# Shaping a minibinder against a phosphoglycerate mutase family protein

The surface that the binder covered on this phosphoglycerate mutase family protein was built mostly from helices and loops. It took in a helical stretch near the N terminus, a long loop from later in the chain and a helix near the C terminus.

Target sequence: MAPTIHLVRHAQGFHNLSIENEQLSDPDLTPLGEEQCAALRAAFPHHDKLTKLLASPMRRTVYTCLHAFGTESLLPITALPVFQEVSAQPCDIGSPVAKVKAEFEGKADYTGVEEAWCEKGPSSKYQPTLEKLTVRGKEARRTLREIAGTGDEHIVVVSHGGFLHFLTDDWHGVPDGRATGWSNCEFRSYQFVDPTGEDEDAALRETEESWQRREGNTIAPTQTEQRELRPIVLEKMAPYLNLSVPNGKLQTVQG

The starting minibinder had 65 residues and three helices: MTEKEYARALRIFKENLEEYSKDIEKKGLEFDIEDLKEKALERYGKKGITEEILNHLMKQVFMGI

Computed backbone of the complex, before any changes:
């Protein structure tokens, strides 16, 4: 018996519609995003096994979790800032705790979210450096191990496309030019490699069912192969991740 | 760039990636992200698809960001 972690990228938000919309603060889901949530609710095969709903504290991830998985027995959703997105762009900066606490009263539990979770500057553990993201990914996996227990529990985590790669340490496909990032409202299922709980890294591996759903009959990479892929992917993709650059937003130098 | 213009640019990039991927597979070549960008800029640069726009499209397609 081993717990299963279903990792979900939030549904389409307004920031996904244009470059300019990345200036929106903690954006809402689009109407298409709401349709994506309904489709995910209909397609997800393990609703009756779910014991916990977790989400990044950002509005789009909490709304995705509510619409796709919310039921009276599973609410409130536990909001955890360790699952927040990578960058310091305006769309990736969360809302003040008091605001989202009021917005999601009765639906999401924000007691685990510190006032400073919105800060992503040099003194913040949420600063988007490779080192801090690596540490946060490990922290997220260890947190999931503590929450998941040792039985056959199923847990949902709604997070963000960028951070999900650091959470899982799954970098397959990107070096070969495949568009293997999570799609909006896509779920992928993982289990801990070491069921004893002694693995300091709390490493995750995608389940065979989940891998086959998106990759067919191909063979999933080993843990060693994933570790070898990481530096290759990050070297190629670092310019695109908005890591720790002085201008935390796109330059609009014309004007 | 408007939402409609961005959506069009994303469609064009996905088509270009598919064409590029088929071409390199047919030729037995390895994927080269800088070559993809250069070809996309040459083909679509006059339609307002700048390197900055391409970088946004690439992060969305490859990383889900």

All structures were computed, and the effect of each sequence change was inferred from those predictions rather than measured. Each candidate carried one or more replacements and was compared with the template, meaning the best design up to that point.

## The binder's N terminus and helical faces

The first candidate combined M1→N and K37→F. The backbone of M1 had hydrogen-bonded to target E20, and K37 had bonded to target Y240. This variant was predicted to be a far worse binder than the template. It could not be placed reliably on the target, so no contacts were available to explain the drop or divide it between the replacements.

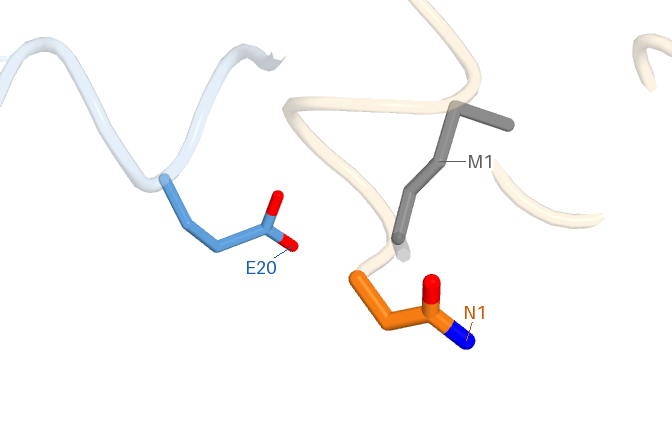
M1→N is laid onto the template's pose near target E20, with the old side chain gray, the new one orange and target residues blue, as in all close-ups. Dashes in these pictures mark polar contacts in a single prediction; only those that persist from model to model count as bonds in the text.

M58→I changed a helix 3 residue that rested against target Y240. In the model, this replacement seemed favorable to binding, and it entered the template. I58 still lay against Y240, while binder V61 gained a backbone-to-backbone hydrogen bond with target G181 and binder M1 lost its bond to target E20. Isoleucine is branched and less flexible than methionine, so it may have seated the helix more firmly.

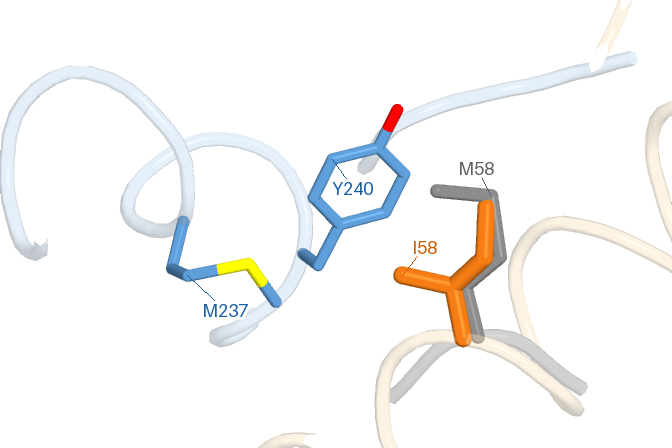
M58→I is shown beside target M237 and Y240.

Y6→L, I33→L and N55→D came together. Y6 had covered target L17, S18 and I19, I33 had touched target Y240, and N55 had met target Y240 and V253. The set was predicted to weaken binding. L6 reached only target L17, and L33 and D55 both kept Y240, though the V253 contact disappeared. A new charge beside an aromatic ring may have been costly, but no replacement could be singled out.

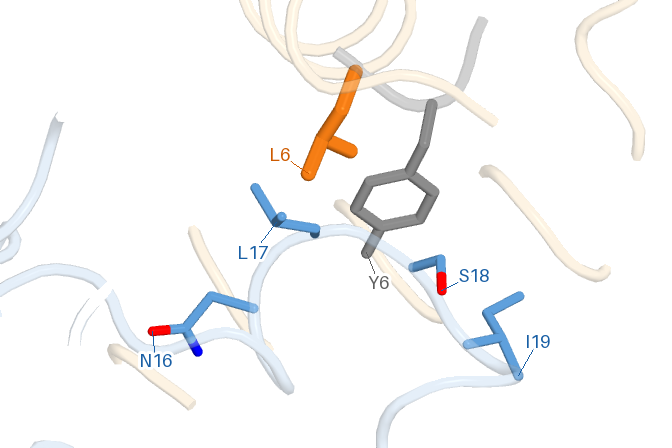
Y6→L is shown with target N16, L17, S18 and I19.

The next candidate carried E3→Y, E51→Q and E52→T. E3 had leaned on target L17 and E51 on target G255, while E52 only grazed target I19 and G255. According to the prediction, this variant probably bound much less strongly. No dependable arrangement of the complex emerged, leaving it unclear whether one side chain or the combined loss of negative charge mattered.

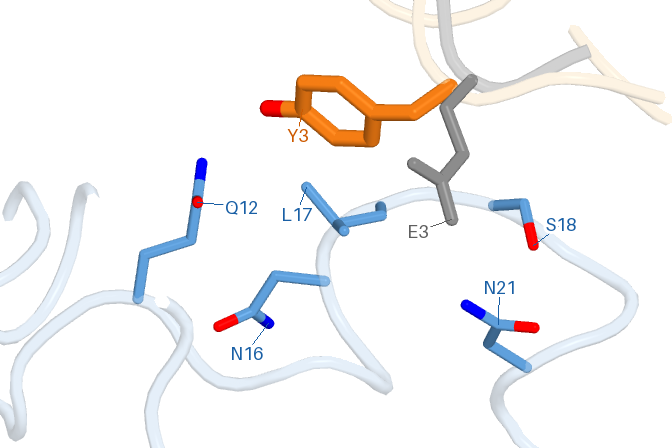
E3→Y is laid onto the template's pose near target Q12, N16, L17, S18 and N21.

## Around the target's long loop and Y240

F31→S was paired with E51→S. The ring of F31, in a binder loop, had lain across target P175, D176 and G177, and E51 had touched target G255. The pair made a worse predicted binder than the template. S31 hydrogen-bonded to the backbone of P175 and G177 and S51 kept G255, but binder V61 lost its bond to target G181. The new polar contacts may not have repaid the loss of a broad nonpolar surface.

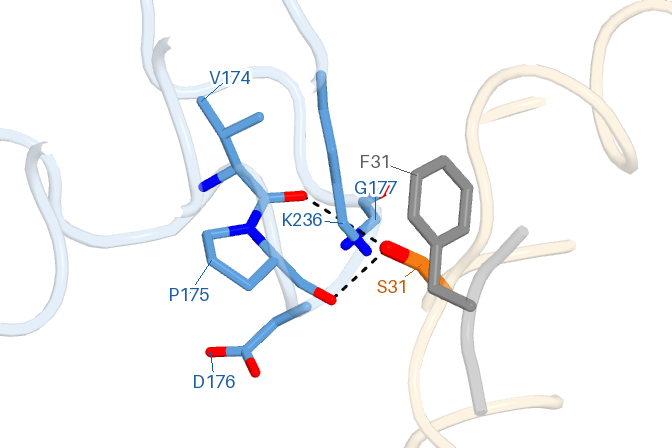
F31→S is shown with target V174, P175, D176, G177 and K236.

K37→F was then tried alone, changing the helix 2 lysine that hydrogen-bonded to target Y240. Placed in the template, it appeared unfavorable to modelled binding. F37 settled against target G255 instead, and binder F62 lost contact with target R178, although other contacts formed. A phenyl ring cannot stand in for lysine's amino group as a hydrogen-bond donor, which plausibly explained the decline.

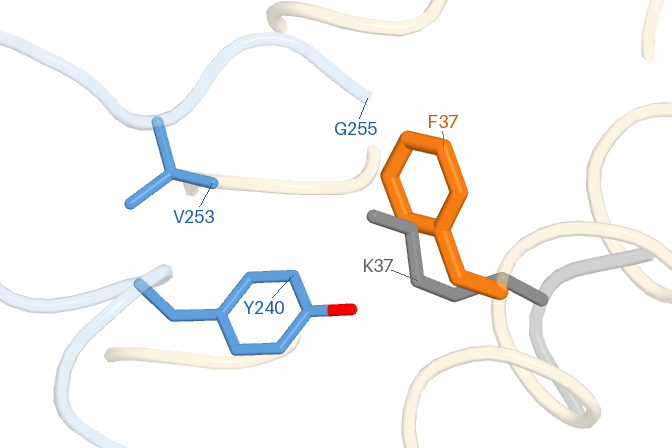
K37→F is shown with target Y240, V253 and G255.

K59→M altered a helix 3 lysine that formed a salt bridge with target E22, hydrogen-bonded to target Q89 and lay along target Y240. The replacement weakened computed binding. M59 preserved only the Y240 contact. Because methionine resembles lysine's hydrocarbon stem without its charged tip, the comparison suggested that the tip was doing useful work.

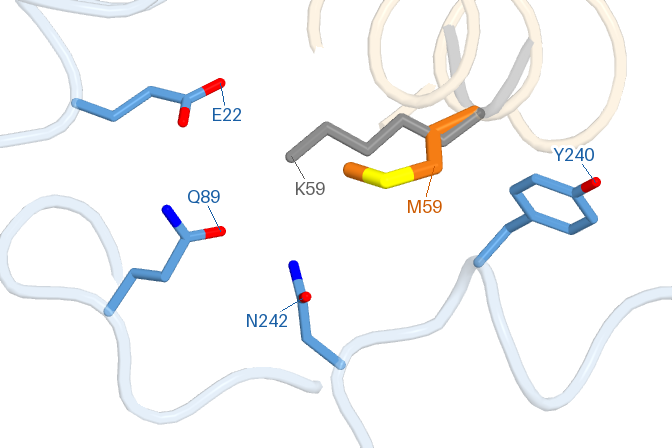
K59→M is shown with target E22, Q89, Y240 and N242.

## Along the target's N-terminal segment

E34→P and G64→S were made together. E34 had hydrogen-bonded to target Y240, and the backbone of G64 to target R9. This variant was expected to bind about as strongly as the template and was not kept. P34 had no persistent partner, whereas S64 retained its bond, nestled among target R9, G161, G181 and W182, and bonded to the W182 backbone. A gain may have offset a loss, or both changes may have mattered little.

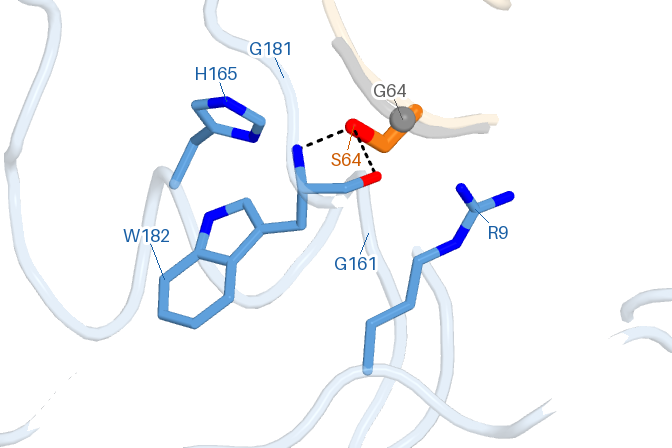
G64→S is shown with target R9, G161, H165, G181 and W182.

Another candidate joined Y6→E with I53→T. Y6 had spread over target L17, S18 and I19, while I53 merely brushed I19. The variant was a better predicted binder, and both replacements were carried forward. E6 hydrogen-bonded to target Q12 and touched target N16 and L17, while T53 made no lasting contact. Binder H56 also switched its hydrogen bond from target E22 to the N16 backbone. Glutamate could accept a bond from Q12, as the earlier leucine could not, which offered a likely reason, although T53 may have contributed.

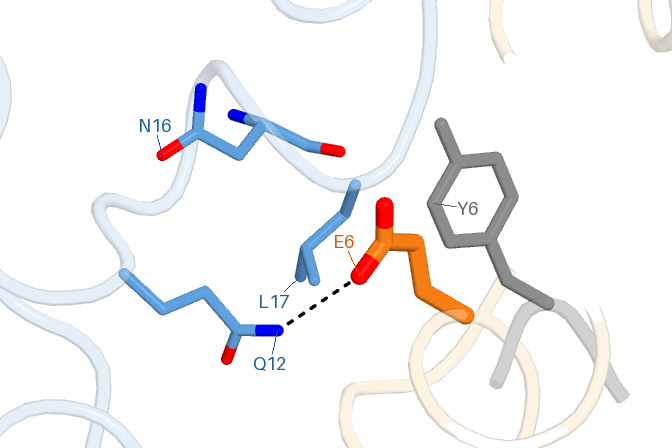
Y6→E is shown near target Q12, N16 and L17, with the old binder laid onto the new pose.

S21→N, E52→D and H56→L followed. S21 had bonded to the backbone of target G177, and E52 had touched target I19. H56 had lain against target N16, S18 and I19 while bonding to the N16 backbone. Together the replacements seemed favorable to predicted binding, and all three joined the template. N21 and D52 kept their predecessors' contacts. L56 kept the packing, while binder Q60 took over the bond to N16 and gave up one to target R9. Leucine may have suited the nonpolar I19 better, but its share was not isolated.

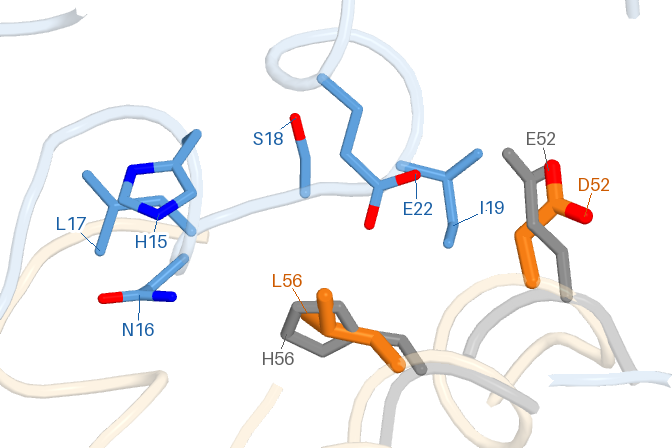
H56→L and E52→D are shown with target H15, N16, L17, S18, I19 and E22.

## The two ends of the binder

F62→H changed a ring near the end of helix 3 that sat among target V174, G177, R178 and M237. It greatly weakened predicted binding, and the binder no longer had a well-defined position. Histidine is smaller and more polar than phenylalanine, so it probably fitted poorly beside valine and methionine, whose side chains offer little in exchange for lost hydrogen bonds to water.

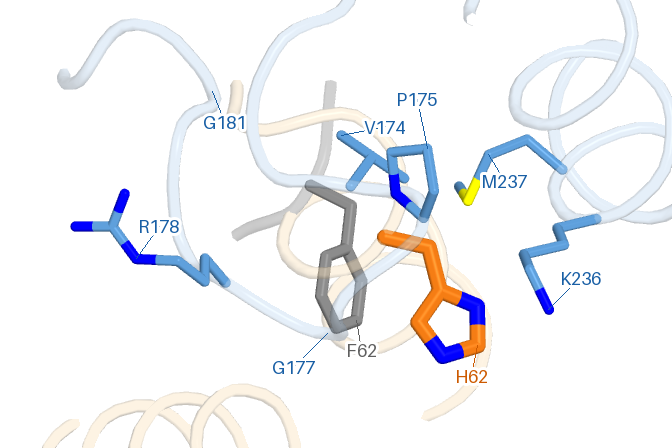
F62→H is laid onto the template's pose among target residues including V174, G177, R178 and M237.

K14→R, I33→L and M63→H shared a candidate. K14 had touched target A179, I33 had met target K236 and Y240, and M63 had fitted against target H165, M237 and L241. By computation, the variant probably bound far less strongly. Its placement was too uncertain for contacts to be read. A polar ring in the largely hydrophobic surroundings of position 63 was one possible cause, though the other replacements could not be excluded.

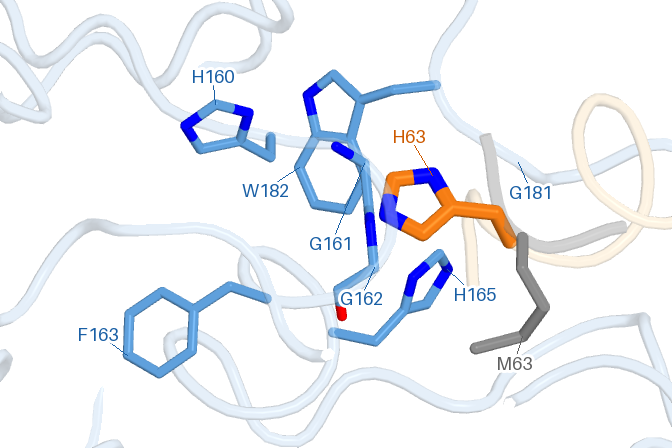
M63→H is laid onto the template's pose near target residues including G161, G162, H165 and W182.

T2→Y changed a residue at the binder's N terminus that only skimmed target L17. The variant was predicted to be about as good a binder as the template, which stayed unchanged. Y2 made the same glancing contact, suggesting that this position was too peripheral for extra bulk to count.

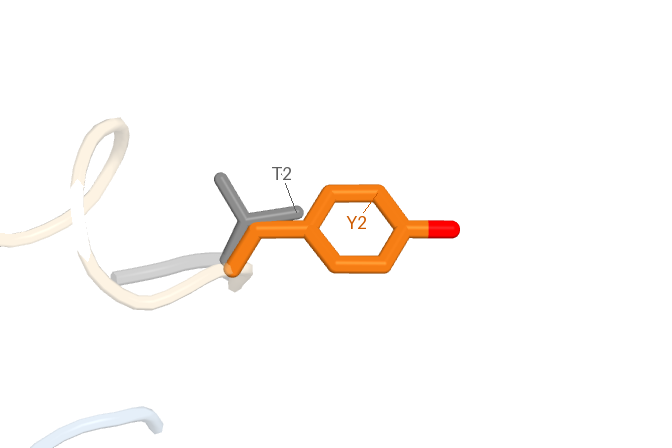
T2→Y is shown with no target residue close enough to be drawn.

M63→F replaced the methionine lying against target H165, M237 and L241. It seemed largely inconsequential for modelled binding and was not adopted. F63 kept those partners, added target W171, V174, V233 and Y240, and bonded through its backbone to H165. The site apparently accepted either hydrophobic side chain, but the contacts did not explain why the wider reach brought no benefit.

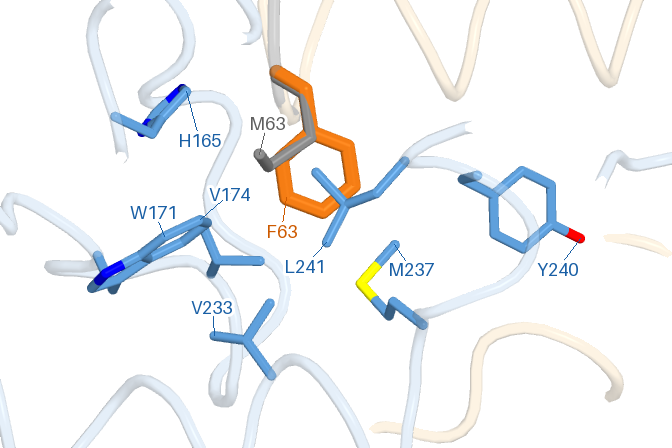
M63→F is shown with target H165, W171, V174, V233, M237, Y240 and L241.

## Facing the target loop from P175 to A179

K14→H was combined with F31→Y. K14 had rested on target A179, while F31 contacted target D176, G177 and K236 and bonded to K236 through its backbone. The pair sharply weakened computed binding. H14 hardly reached A179, and Y31 kept the backbone bond but packed only against G177. Binder E3 lost its contacts with target Q12, T30 and P31, although binder E30 gained a salt bridge to K236. Thinner packing along the loop, from either replacement, may have been responsible.

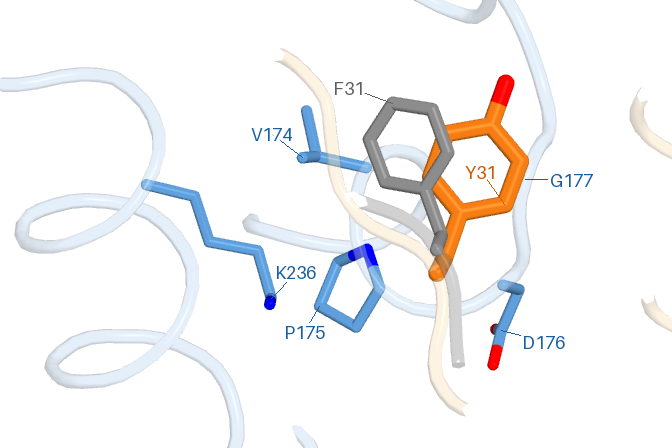
F31→Y is shown with target V174, P175, D176, G177 and K236.

F31→V alone changed the same ring, which lay against target D176, G177 and K236. This variant was expected to bind less strongly. V31 gained packing and a backbone bond with target P175 but lost D176, while binder K14 left target A179 and binder I33 left K236. As with serine, extra hydrogen bonding apparently could not make up for the phenyl ring.

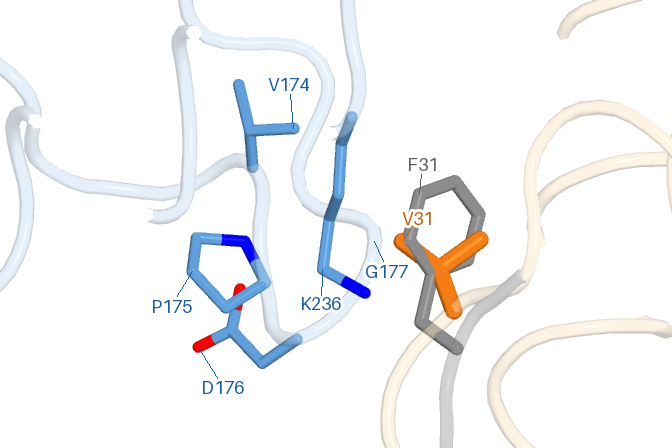
F31→V is shown with target V174, P175, D176, G177 and K236.

F31→V was also paired with L17→A in the binder's helix 1. Binder L17 had touched target A179, and F31 had covered target D176, G177 and K236. This variant was a far worse predicted binder than the template. A17 only grazed G177, and V31, despite backbone bonds to target P175 and K236, packed against G177 alone. The drop exceeded that of F31→V by itself, suggesting that the leucine helped support the binder against this loop.

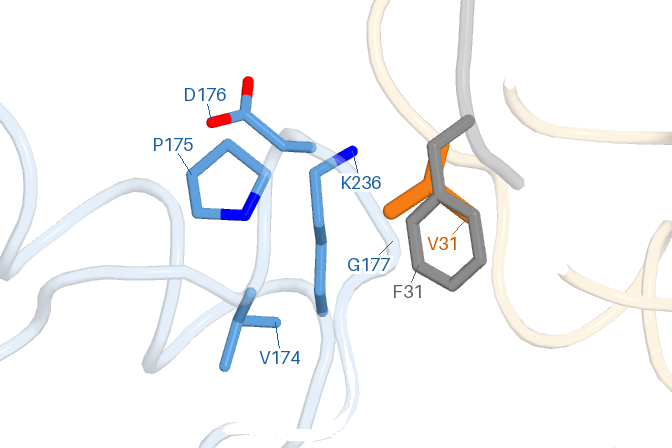
F31→V from the paired candidate is shown with target V174, P175, D176, G177 and K236.

## The whole interface

The best design carried Y6→E, S21→N, E52→D, I53→T, H56→L and M58→I. It had a confidently modelled interface and was predicted to bind far better than the start.

Its sequence: MTEKEEARALRIFKENLEEYNKDIEKKGLEFDIEDLKEKALERYGKKGITEDTLNLLIKQVFMGI

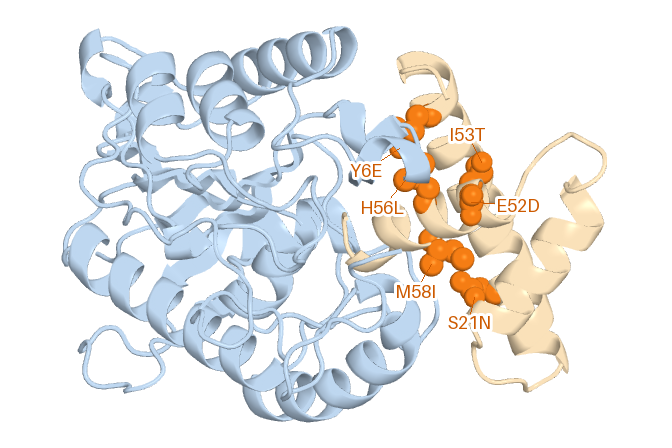
The final complex is shown with the target pale blue, the binder pale orange and the side chains that differ from the start as orange spheres.

The predictions favored a hydrophobic face on binder helix 3, with isoleucine at 58 against target Y240, phenylalanine at 62 by target V174 and M237, and methionine or phenylalanine at 63. They also favored keeping binder K37 for its hydrogen bond to Y240 and binder K59 for its salt bridge to target E22. Along the target's long loop, phenylalanine was preferred at binder position 31, probably supported by binder L17. Near target Q12 through I19, glutamate at binder position 6 and leucine at 56 belonged to favorable combinations, though neither was tested alone.

The changes to avoid were a polar ring at binder position 62, a smaller side chain at 31 and nonpolar substitutes for K37 or K59. Extra contacts alone, as at position 63, did not guarantee stronger predicted binding.